The binder, a nanobody, covered a surface of the PTS EIIB type-2 domain-containing protein from Candidatus Cryosericum terrychapinii that comprised one face of a helix, a neighbouring glycine- and serine-bearing loop, and a patch of leucine and methionine side chains. All structures and binding effects described here were computed, and none was measured.

Target sequence: MGHQYLIYVACGNAAASASLVGSRLSELLKAEKIETRVETMRVVEVAGHVATKRPALVVITAGSVFSREGLPGDLPVMSGLPLMTMVGVGDFIKKVKEALHLGA

Starting nanobody sequence: QVQLVESGGGLVQAGGSLRLSCAASESISSFDIVGWFRQAPGPEREFVATINTKGGGIYYRNSVKGRFTISRDNAKNTVYLQMNNMKPEDTAVYYCAAIRIIDPAKGEAEDYWGQGTQVTVSS

Computed backbone of the complex, before any changes:
Amino acid sequence: MGHQYLIYVACGNAAASASLVGSRLSELLKAEKIETRVETMRVVEVAGHVATKRPALVVITAGSVFSREGLPGDLPVMSGLPLMTMVGVGDFIKKVKEALHLGA
Amino acid sequence: QVQLVESGGGLVQAGGSLRLSCAASESISSFDIVGWFRQAPGPEREFVATINTKGGGIYYRNSVKGRFTISRDNAKNTVYLQMNNMKPEDTAVYYCAAIRIIDPAKGEAEDYWGQGTQVTVSS
Repeated sequence: MGHQYLIYVACGNAAASASLVGSRLSELLKAEKIETRVETMRVVEVAGHVATKRPALVVITAGSVFSREGLPGDLPVMSGLPLMTMVGVGDFIKKVKEALHLGA
Repeated sequence: QVQLVESGGGLVQAGGSLRLSCAASESISSFDIVGWFRQAPGPEREFVATINTKGGGIYYRNSVKGRFTISRDNAKNTVYLQMNNMKPEDTAVYYCAAIRIIDPAKGEAEDYWGQGTQVTVSS
């Protein structure tokens, strides 16, 4: 399929974490022939961006400051920690594919 | 405060080599992730190469695998990027960055950046 999935990656004060997670996520999914458009932002910006253009998935690197207030209840949100630590990457990608409705 | 200082950037002909250095004001082991990012004209910085200081894992962006090598010298608090067989597409500002995971349960992190060093690859 030629579909490109929009994914937001959101950080607190650690912009390098969003850049790292976003770049790794894009490459890992591309290796499985899933094309993505990743946009990085701060967690406080997520609701505004979602209201303008809803992504298929939000990945966060600042869980203590992230809030779902104002977000659709069915919008998938996942922690990006596995793509920082590189621990549990297989399970993480499986869950991403489930959130994108692509199946195992 | 944490300081990261890059050096070694410049102009190189395609096929040539450069070595970047990043001197840190504290031990490399005090960070969880250290590495190199780059920004070409465009909106996003992208990772190039990283070291996970715990476990020693080294990870490269696919487009640089086999051409670039990241390494560190803990005694000098320095991270290196050896860039071989360089291509015009490698032209960018290269940034040294370090990430400290503050709370693993909550996924909280802090990051630190150098000021960047320009790398230009001429054809």

Residues were numbered sequentially along each chain, without an antibody numbering scheme. Every mutation was in the binder, and each candidate was built from and compared with the reference, the best design up to that point.

## Candidate 1: CDR2 position 50

The mutation p.Thr50Asp replaced a threonine that hydrogen-bonded to target Arg24. With this change, the predicted affinity of the binder fell. Asp50 formed a salt bridge with Arg24, but the cost of stripping water from a carboxylate near the target's nonpolar Leu20 may have outweighed that attraction.

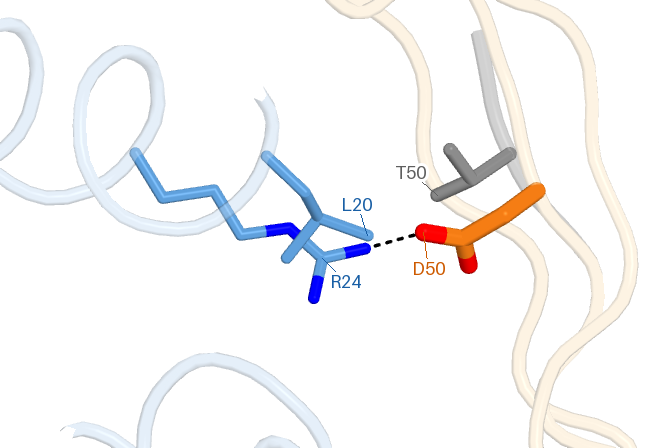
The p.Thr50Asp site with target Leu20 and Arg24, showing the old side chain in gray, the new in orange and target residues in blue. Here and below, any dashes link polar atoms that lie close in one sampled model; the text counts only contacts that most of the models share.

## Candidate 2: CDR3 positions 99 and 111

Both residues changed in p.Ile99Val/p.Asp111Val lay against target Ala16; Asp111 also touched Ala14 and hydrogen-bonded to the backbone of Ala15 and Ala16. When both became valine, expected affinity decreased sharply. No reliable binding pose emerged. Valine cannot accept the backbone hydrogen bonds that a carboxylate can at the start of a helix, a plausible cause, although the shorter residue 99 may have contributed.

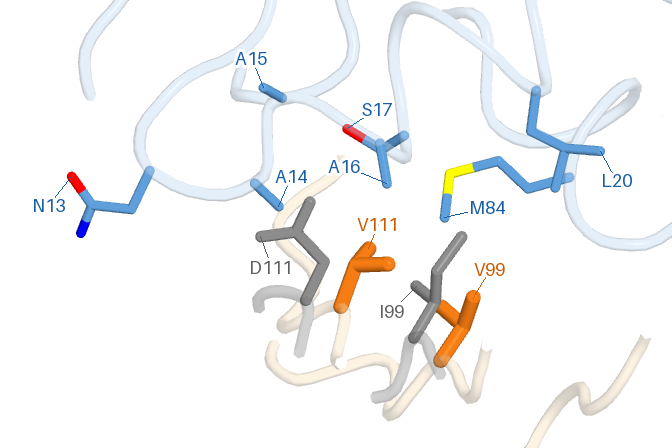
The p.Ile99Val/p.Asp111Val sites with target Ala14, Ala15, Ala16 and Ser17.

## Candidate 3: CDR3 positions 110 and 111

In p.Glu110Tyr/p.Asp111Asn, the glutamate had only grazed target Ala14, whereas the aspartate had bonded to the backbone of Ala15 and Ala16. For this variant, predicted affinity declined steeply. The binder could not be placed with confidence. Asparagine preserves the size of aspartate, so the helix end may need a negative charge, but the tyrosine could also have been responsible.

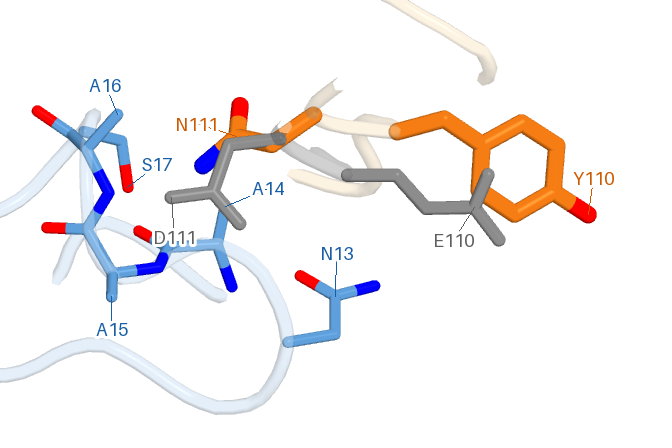
The p.Glu110Tyr/p.Asp111Asn sites with target Asn13 to Ser17.

## Candidate 4: CDR2 position 59

The tyrosine replaced in p.Tyr59Arg rested on target Arg24 and Met86. In silico, the variant's affinity declined relative to the reference. Arg59 kept only the Met86 contact, probably because an aromatic ring can lie against Arg24 whereas a second positive charge tends to be repelled.

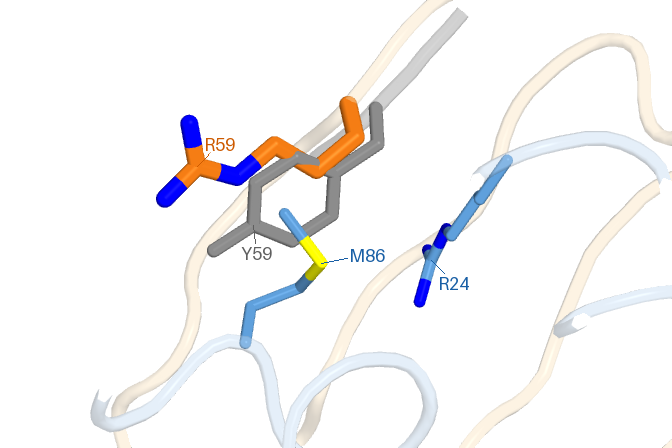
The p.Tyr59Arg site with target Arg24 and Met86.

## Candidate 5: CDR3 positions 99 and 108

Before p.Ile99Leu/p.Glu108Asp, Ile99 touched target Ala16 and Glu108 hydrogen-bonded to target Ser64. The predicted outcome for target engagement was an improvement, and this candidate became the reference.

Leu99 reached Ser17 as well as Ala16. Asp108 kept the Ser64 bond, lay against Ala62 and Ser64, and added hydrogen bonds to the backbone of Gly63 and Ser64, while binder Asn52 lost its bond to the Met84 backbone. The shorter acid appeared to fit the target loop more closely, though neither mutation was tested alone.

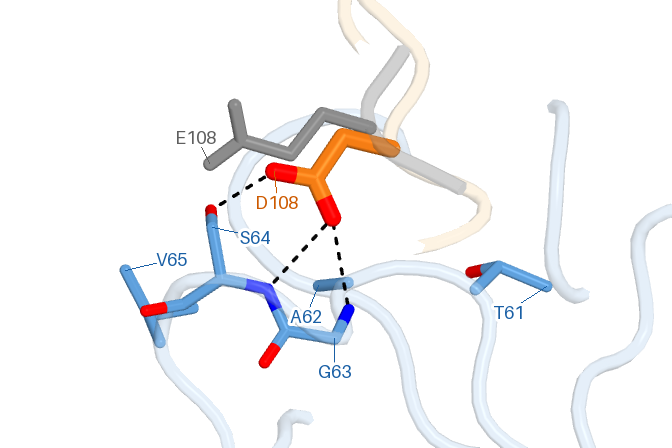
The p.Glu108Asp site with target Thr61 to Val65.

## Candidate 6: positions 58 and 107

The pair p.Ile58Thr/p.Gly107Ala altered a CDR2 isoleucine with no persistent target contact and a CDR3 glycine that brushed target Thr61, Ala62, Ser79, Leu81 and Met84. With these mutations, modelled affinity rose, and both were carried forward.

Ala107 settled against Thr61 and Leu81, while binder Ile101 lost contact with Leu81 and Thr58 remained uninvolved. The added methyl group may have filled a small hollow, but an indirect contribution from Thr58 could not be excluded.

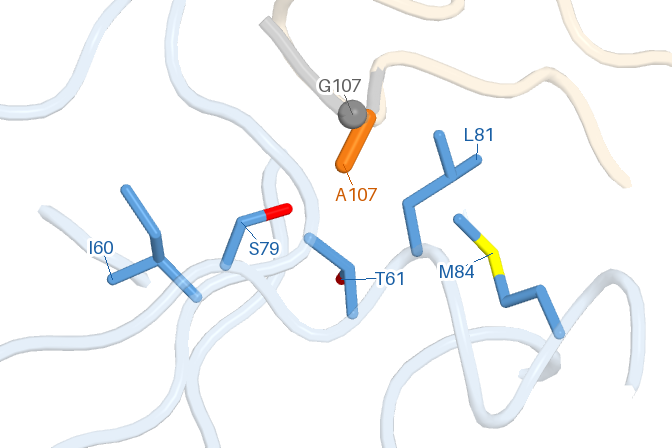
The p.Gly107Ala site with target Ile60, Thr61, Ser79, Leu81 and Met84.

## Candidate 7: CDR3 positions 99 and 108

In p.Leu99Lys/p.Asp108Asn, the leucine had covered target Ala16 and Ser17, and the aspartate had bonded to Gly63 and Ser64. After this exchange, affinity was expected to decrease greatly. No dependable pose was obtained. Either placing a charge at a nonpolar contact or removing one from the loop's hydrogen-bond network could have been the cause.

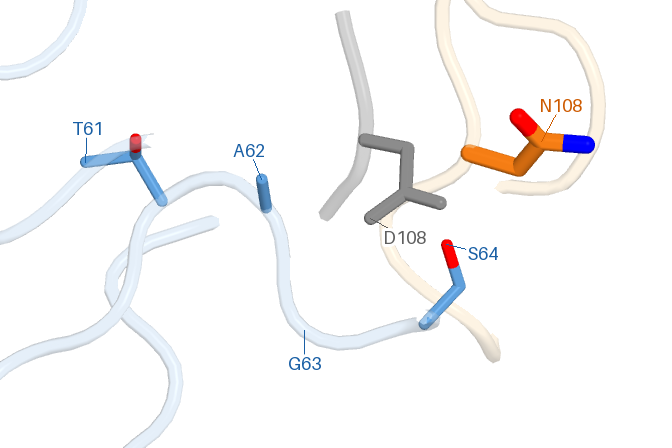
The p.Asp108Asn site with target Thr61 to Ser64.

## Candidate 8: CDR2 positions 50 and 59

The mutations p.Thr50Trp/p.Tyr59Leu replaced the threonine bonded to target Arg24 and the tyrosine that now rested only on target Met86. For this variant, computed affinity declined markedly. The pose was too uncertain to interpret. Tryptophan may have crowded the helix face, although loss of the tyrosine ring may also have mattered.

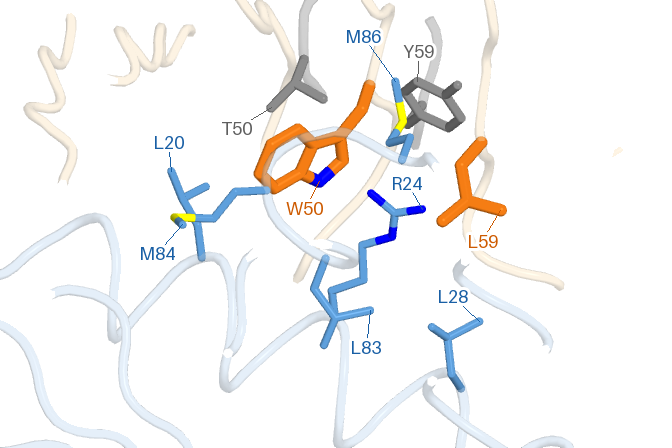
The p.Thr50Trp/p.Tyr59Leu sites with target Leu20, Arg24, Met84 and Met86.

## Candidate 9: CDR3 positions 99 and 110

Before p.Leu99Met/p.Glu110Phe, Leu99 lay on target Ala16 and Ser17, and Glu110 scarcely reached target Ala14. In silico, the variant's affinity dropped far below that of the reference.

Met99 touched Met84 instead, and Phe110 found no lasting partner. In the binder framework, Phe37 moved from Ser19 and Leu20 to Ala16, and Phe47 lost Ser23. The whole binder appeared to have shifted, an effect attributable to neither mutation individually.

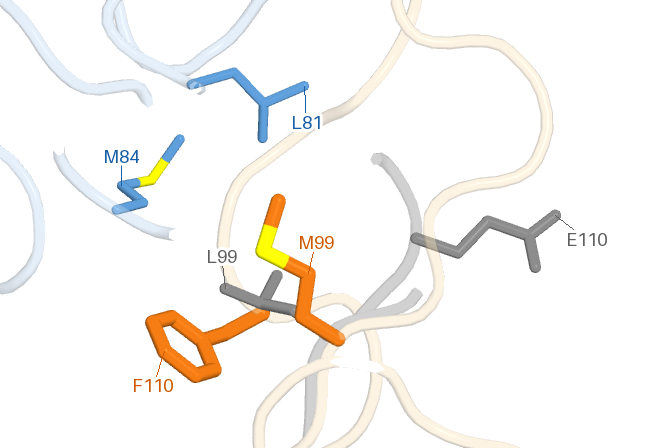
The p.Leu99Met/p.Glu110Phe sites with target Leu81 and Met84, the old binder superposed on the new pose.

## Candidate 10: CDR3 positions 103 and 111

In p.Asp103Glu/p.Asp111Glu, Asp103 had made no stable target contact, while Asp111 had held the target helix end at Ala14 to Ala16. The predicted outcome for engagement was a large loss. Yet Glu111 retained those interactions and added a bond to the Ser17 backbone, and Glu103 bonded to Ser64. The contacts therefore did not explain the result.

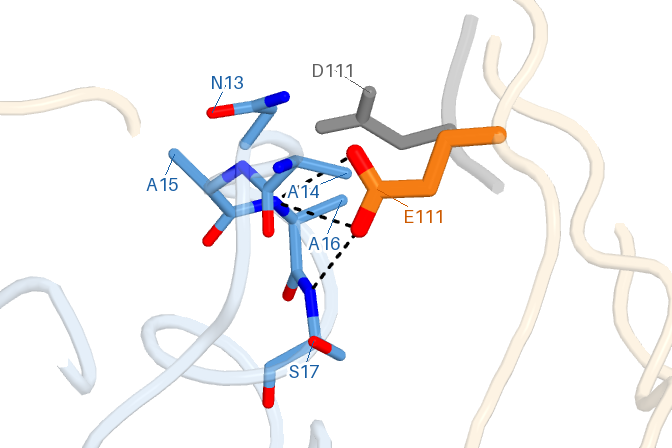
The p.Asp111Glu site with target Asn13 to Ser17.

## Candidate 11: CDR3 position 108

The single mutation p.Asp108Leu replaced the carboxylate bonded to target Gly63 and Ser64. With it, predicted affinity fell sharply. Leu108 only skimmed Ala62 and Ser64, and binder Lys106 and Ala107 no longer packed against Gly63 and Leu81, respectively. This suggested that the aspartate's hydrogen bonds also held its neighbours in place.

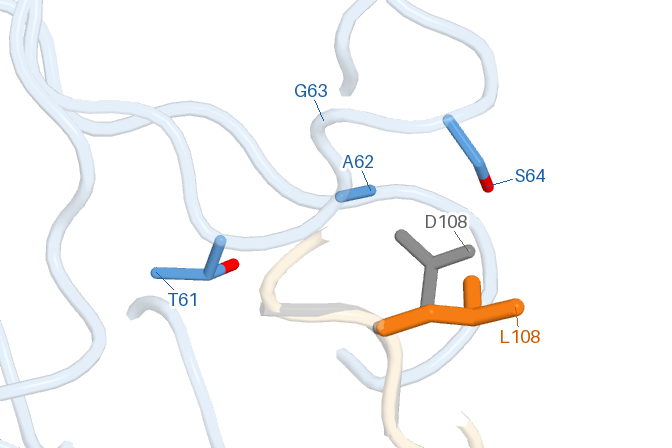
The p.Asp108Leu site with target Thr61 to Ser64.

## Candidate 12: CDR3 positions 107 and 110

The pair p.Ala107Leu/p.Glu110Ile changed the alanine seated on target Thr61 and Leu81 and the glutamate at the edge of target Ala14. Under these substitutions, expected affinity decreased.

Leu107 additionally reached Met84, Ile110 stayed peripheral, and binder Lys106 traded packing on Gly63 for a backbone bond with Ser64. Binder Asp108, however, lost its Ala62 contact and its Gly63 bond. The bulkier leucine may have levered it away, though Ile110 could have played a part.

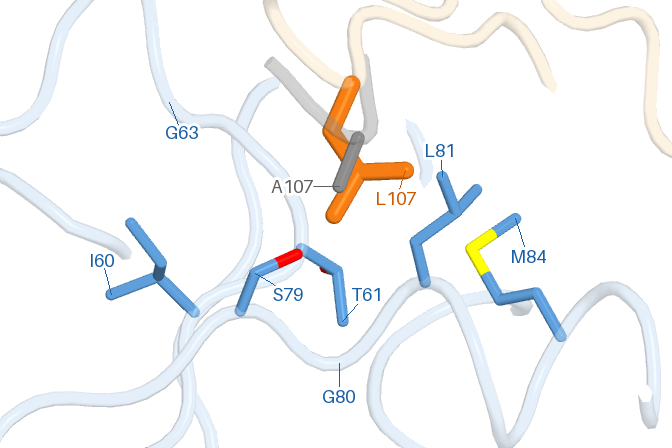
The p.Ala107Leu site with target Thr61, Gly63, Leu81 and Met84.

## Candidate 13: CDR3 position 108

The mutation p.Asp108Lys reversed the charge of the residue bonded to target Gly63 and Ser64. For this variant, modelled affinity declined steeply. Lys108 made only glancing contact with Ala62 and Ser64, and binder Lys106 and Ala107 lost the same contacts as with leucine. Lysine cannot accept hydrogen bonds through its charged side chain, which probably left the loop without a partner.

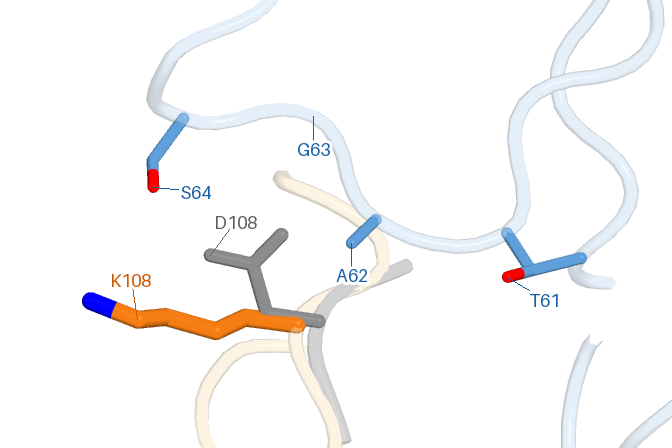
The p.Asp108Lys site with target Thr61 to Ser64.

## Candidate 14: CDR3 positions 107 and 108

In p.Ala107Gly/p.Asp108Lys, the alanine had touched target Thr61 and Leu81, and the aspartate had gripped the Ala62 to Ser64 loop. In silico, affinity was far lower than for the reference. Both new residues made only marginal contact, and binder Lys106 lost its hold on Gly63 and Ser64 entirely. Any flexibility supplied by glycine apparently did not compensate for the lysine.

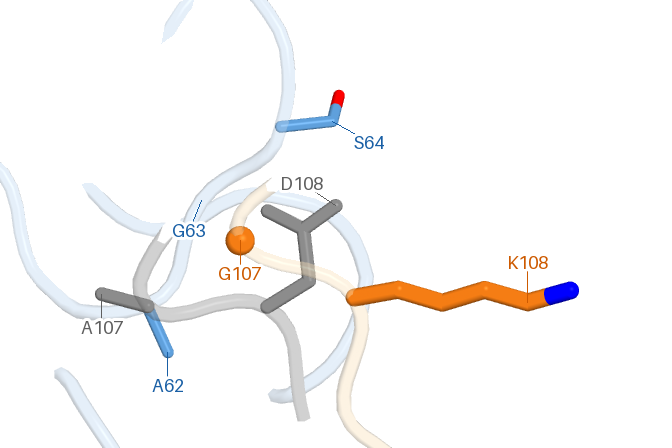
The p.Ala107Gly/p.Asp108Lys sites with target Ala62 to Ser64, the old binder superposed on the new pose.

## Candidate 15: CDR3 positions 99 and 106

Before p.Leu99Ile/p.Lys106Arg, Leu99 spanned target Ala16 and Ser17, while Lys106 lay against target Gly63 and Ser64 with a backbone-to-backbone bond to Gly63. The computed outcome for engagement was a loss. Arg106 reproduced the lysine's contacts and binder Ile101 regained Leu81, but Ile99 no longer reached Ser17. This hinted that leucine's branching fitted better, without ruling out a cost from arginine.

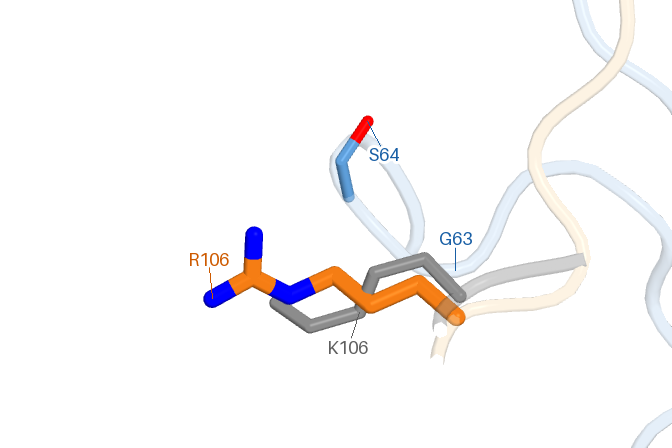
The p.Lys106Arg site with target Gly63 and Ser64.

## Candidate 16: CDR2 position 55

The glycine replaced in p.Gly55Asn had no consistent contact with the target. With this mutation, predicted affinity rose, and the candidate became the reference.

Asn55 only brushed target Val87. Elsewhere, binder Thr50 and Ile101 gained contacts with Leu20 and Leu81, respectively, while binder Ile33 lost Leu20 and Phe37 lost Ser19. The benefit may have come from a subtle reseating of the binder, but the contacts gave no clear explanation.

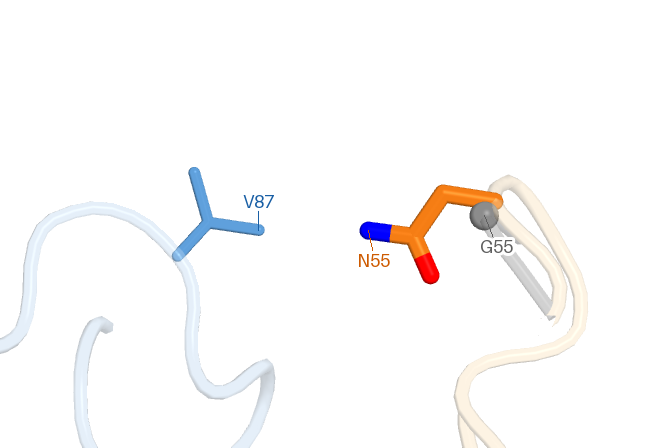
The p.Gly55Asn site with target Val87.

## Candidate 17: CDR3 position 108

The mutation p.Asp108Phe put an aromatic ring in place of the acid that touched target Ala62 and bonded to Gly63 and Ser64. In this case, expected affinity decreased greatly. Phe108 lay against Ser64 but formed none of the hydrogen bonds, again suggesting that bulk could not substitute for them.

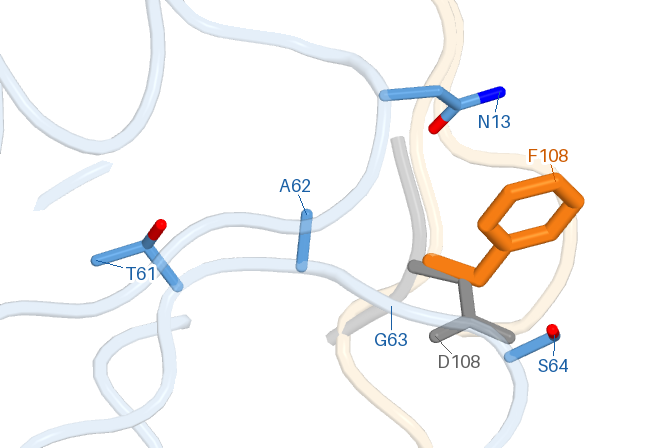
The p.Asp108Phe site with target Asn13 and Thr61 to Ser64.

## The resulting design and the target's preferences

The best design overall was candidate 16, carrying p.Gly55Asn/p.Ile58Thr/p.Ile99Leu/p.Gly107Ala/p.Glu108Asp. Its interface was modelled with confidence, and its predicted binding far exceeded that of the starting nanobody.

Final nanobody sequence: QVQLVESGGGLVQAGGSLRLSCAASESISSFDIVGWFRQAPGPEREFVATINTKNGGTYYRNSVKGRFTISRDNAKNTVYLQMNNMKPEDTAVYYCAALRIIDPAKADAEDYWGQGTQVTVSS

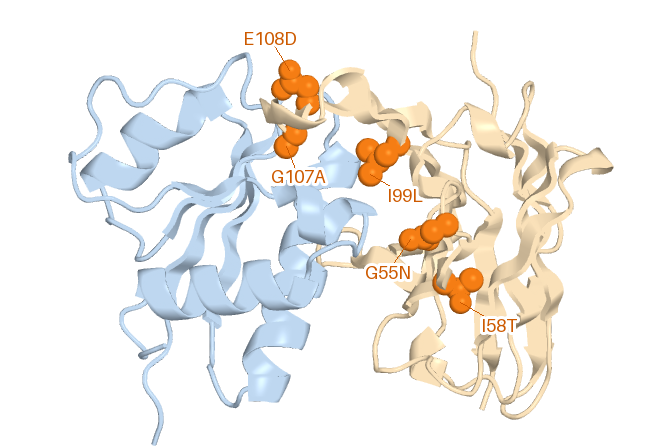
The final complex, with the target in pale blue, the binder in pale orange and side chains that differ from the start as orange spheres.

The predictions favoured short acidic side chains at two sites of exposed target backbone: binder Asp108 at Gly63 and Ser64, and binder Asp111 at Ala15 and Ala16. The evidence was firmest at position 108, where leucine, lysine and phenylalanine were each very costly alone. Every replacement of Asp111 also fared badly, though always alongside another mutation.

Around these anchors, the better-scoring designs had modest nonpolar residues, with Leu99 on target Ala16 and Ser17 and Ala107 on target Thr61 and Leu81. Near target Arg24 and Met86, the models preferred a small, neutral Thr50 and an aromatic Tyr59, and they favoured asparagine over glycine at peripheral position 55. Binder Phe37, Phe47 and Trp113 covered the target helix, and Asn62 bonded to its Glu27, but these were never varied.

The predictions argued against adding charge beside Arg24 and, less directly, against enlarging residues 50 or 107 or making residue 110 hydrophobic. An extra salt bridge or hydrogen bond did not by itself signal better predicted binding.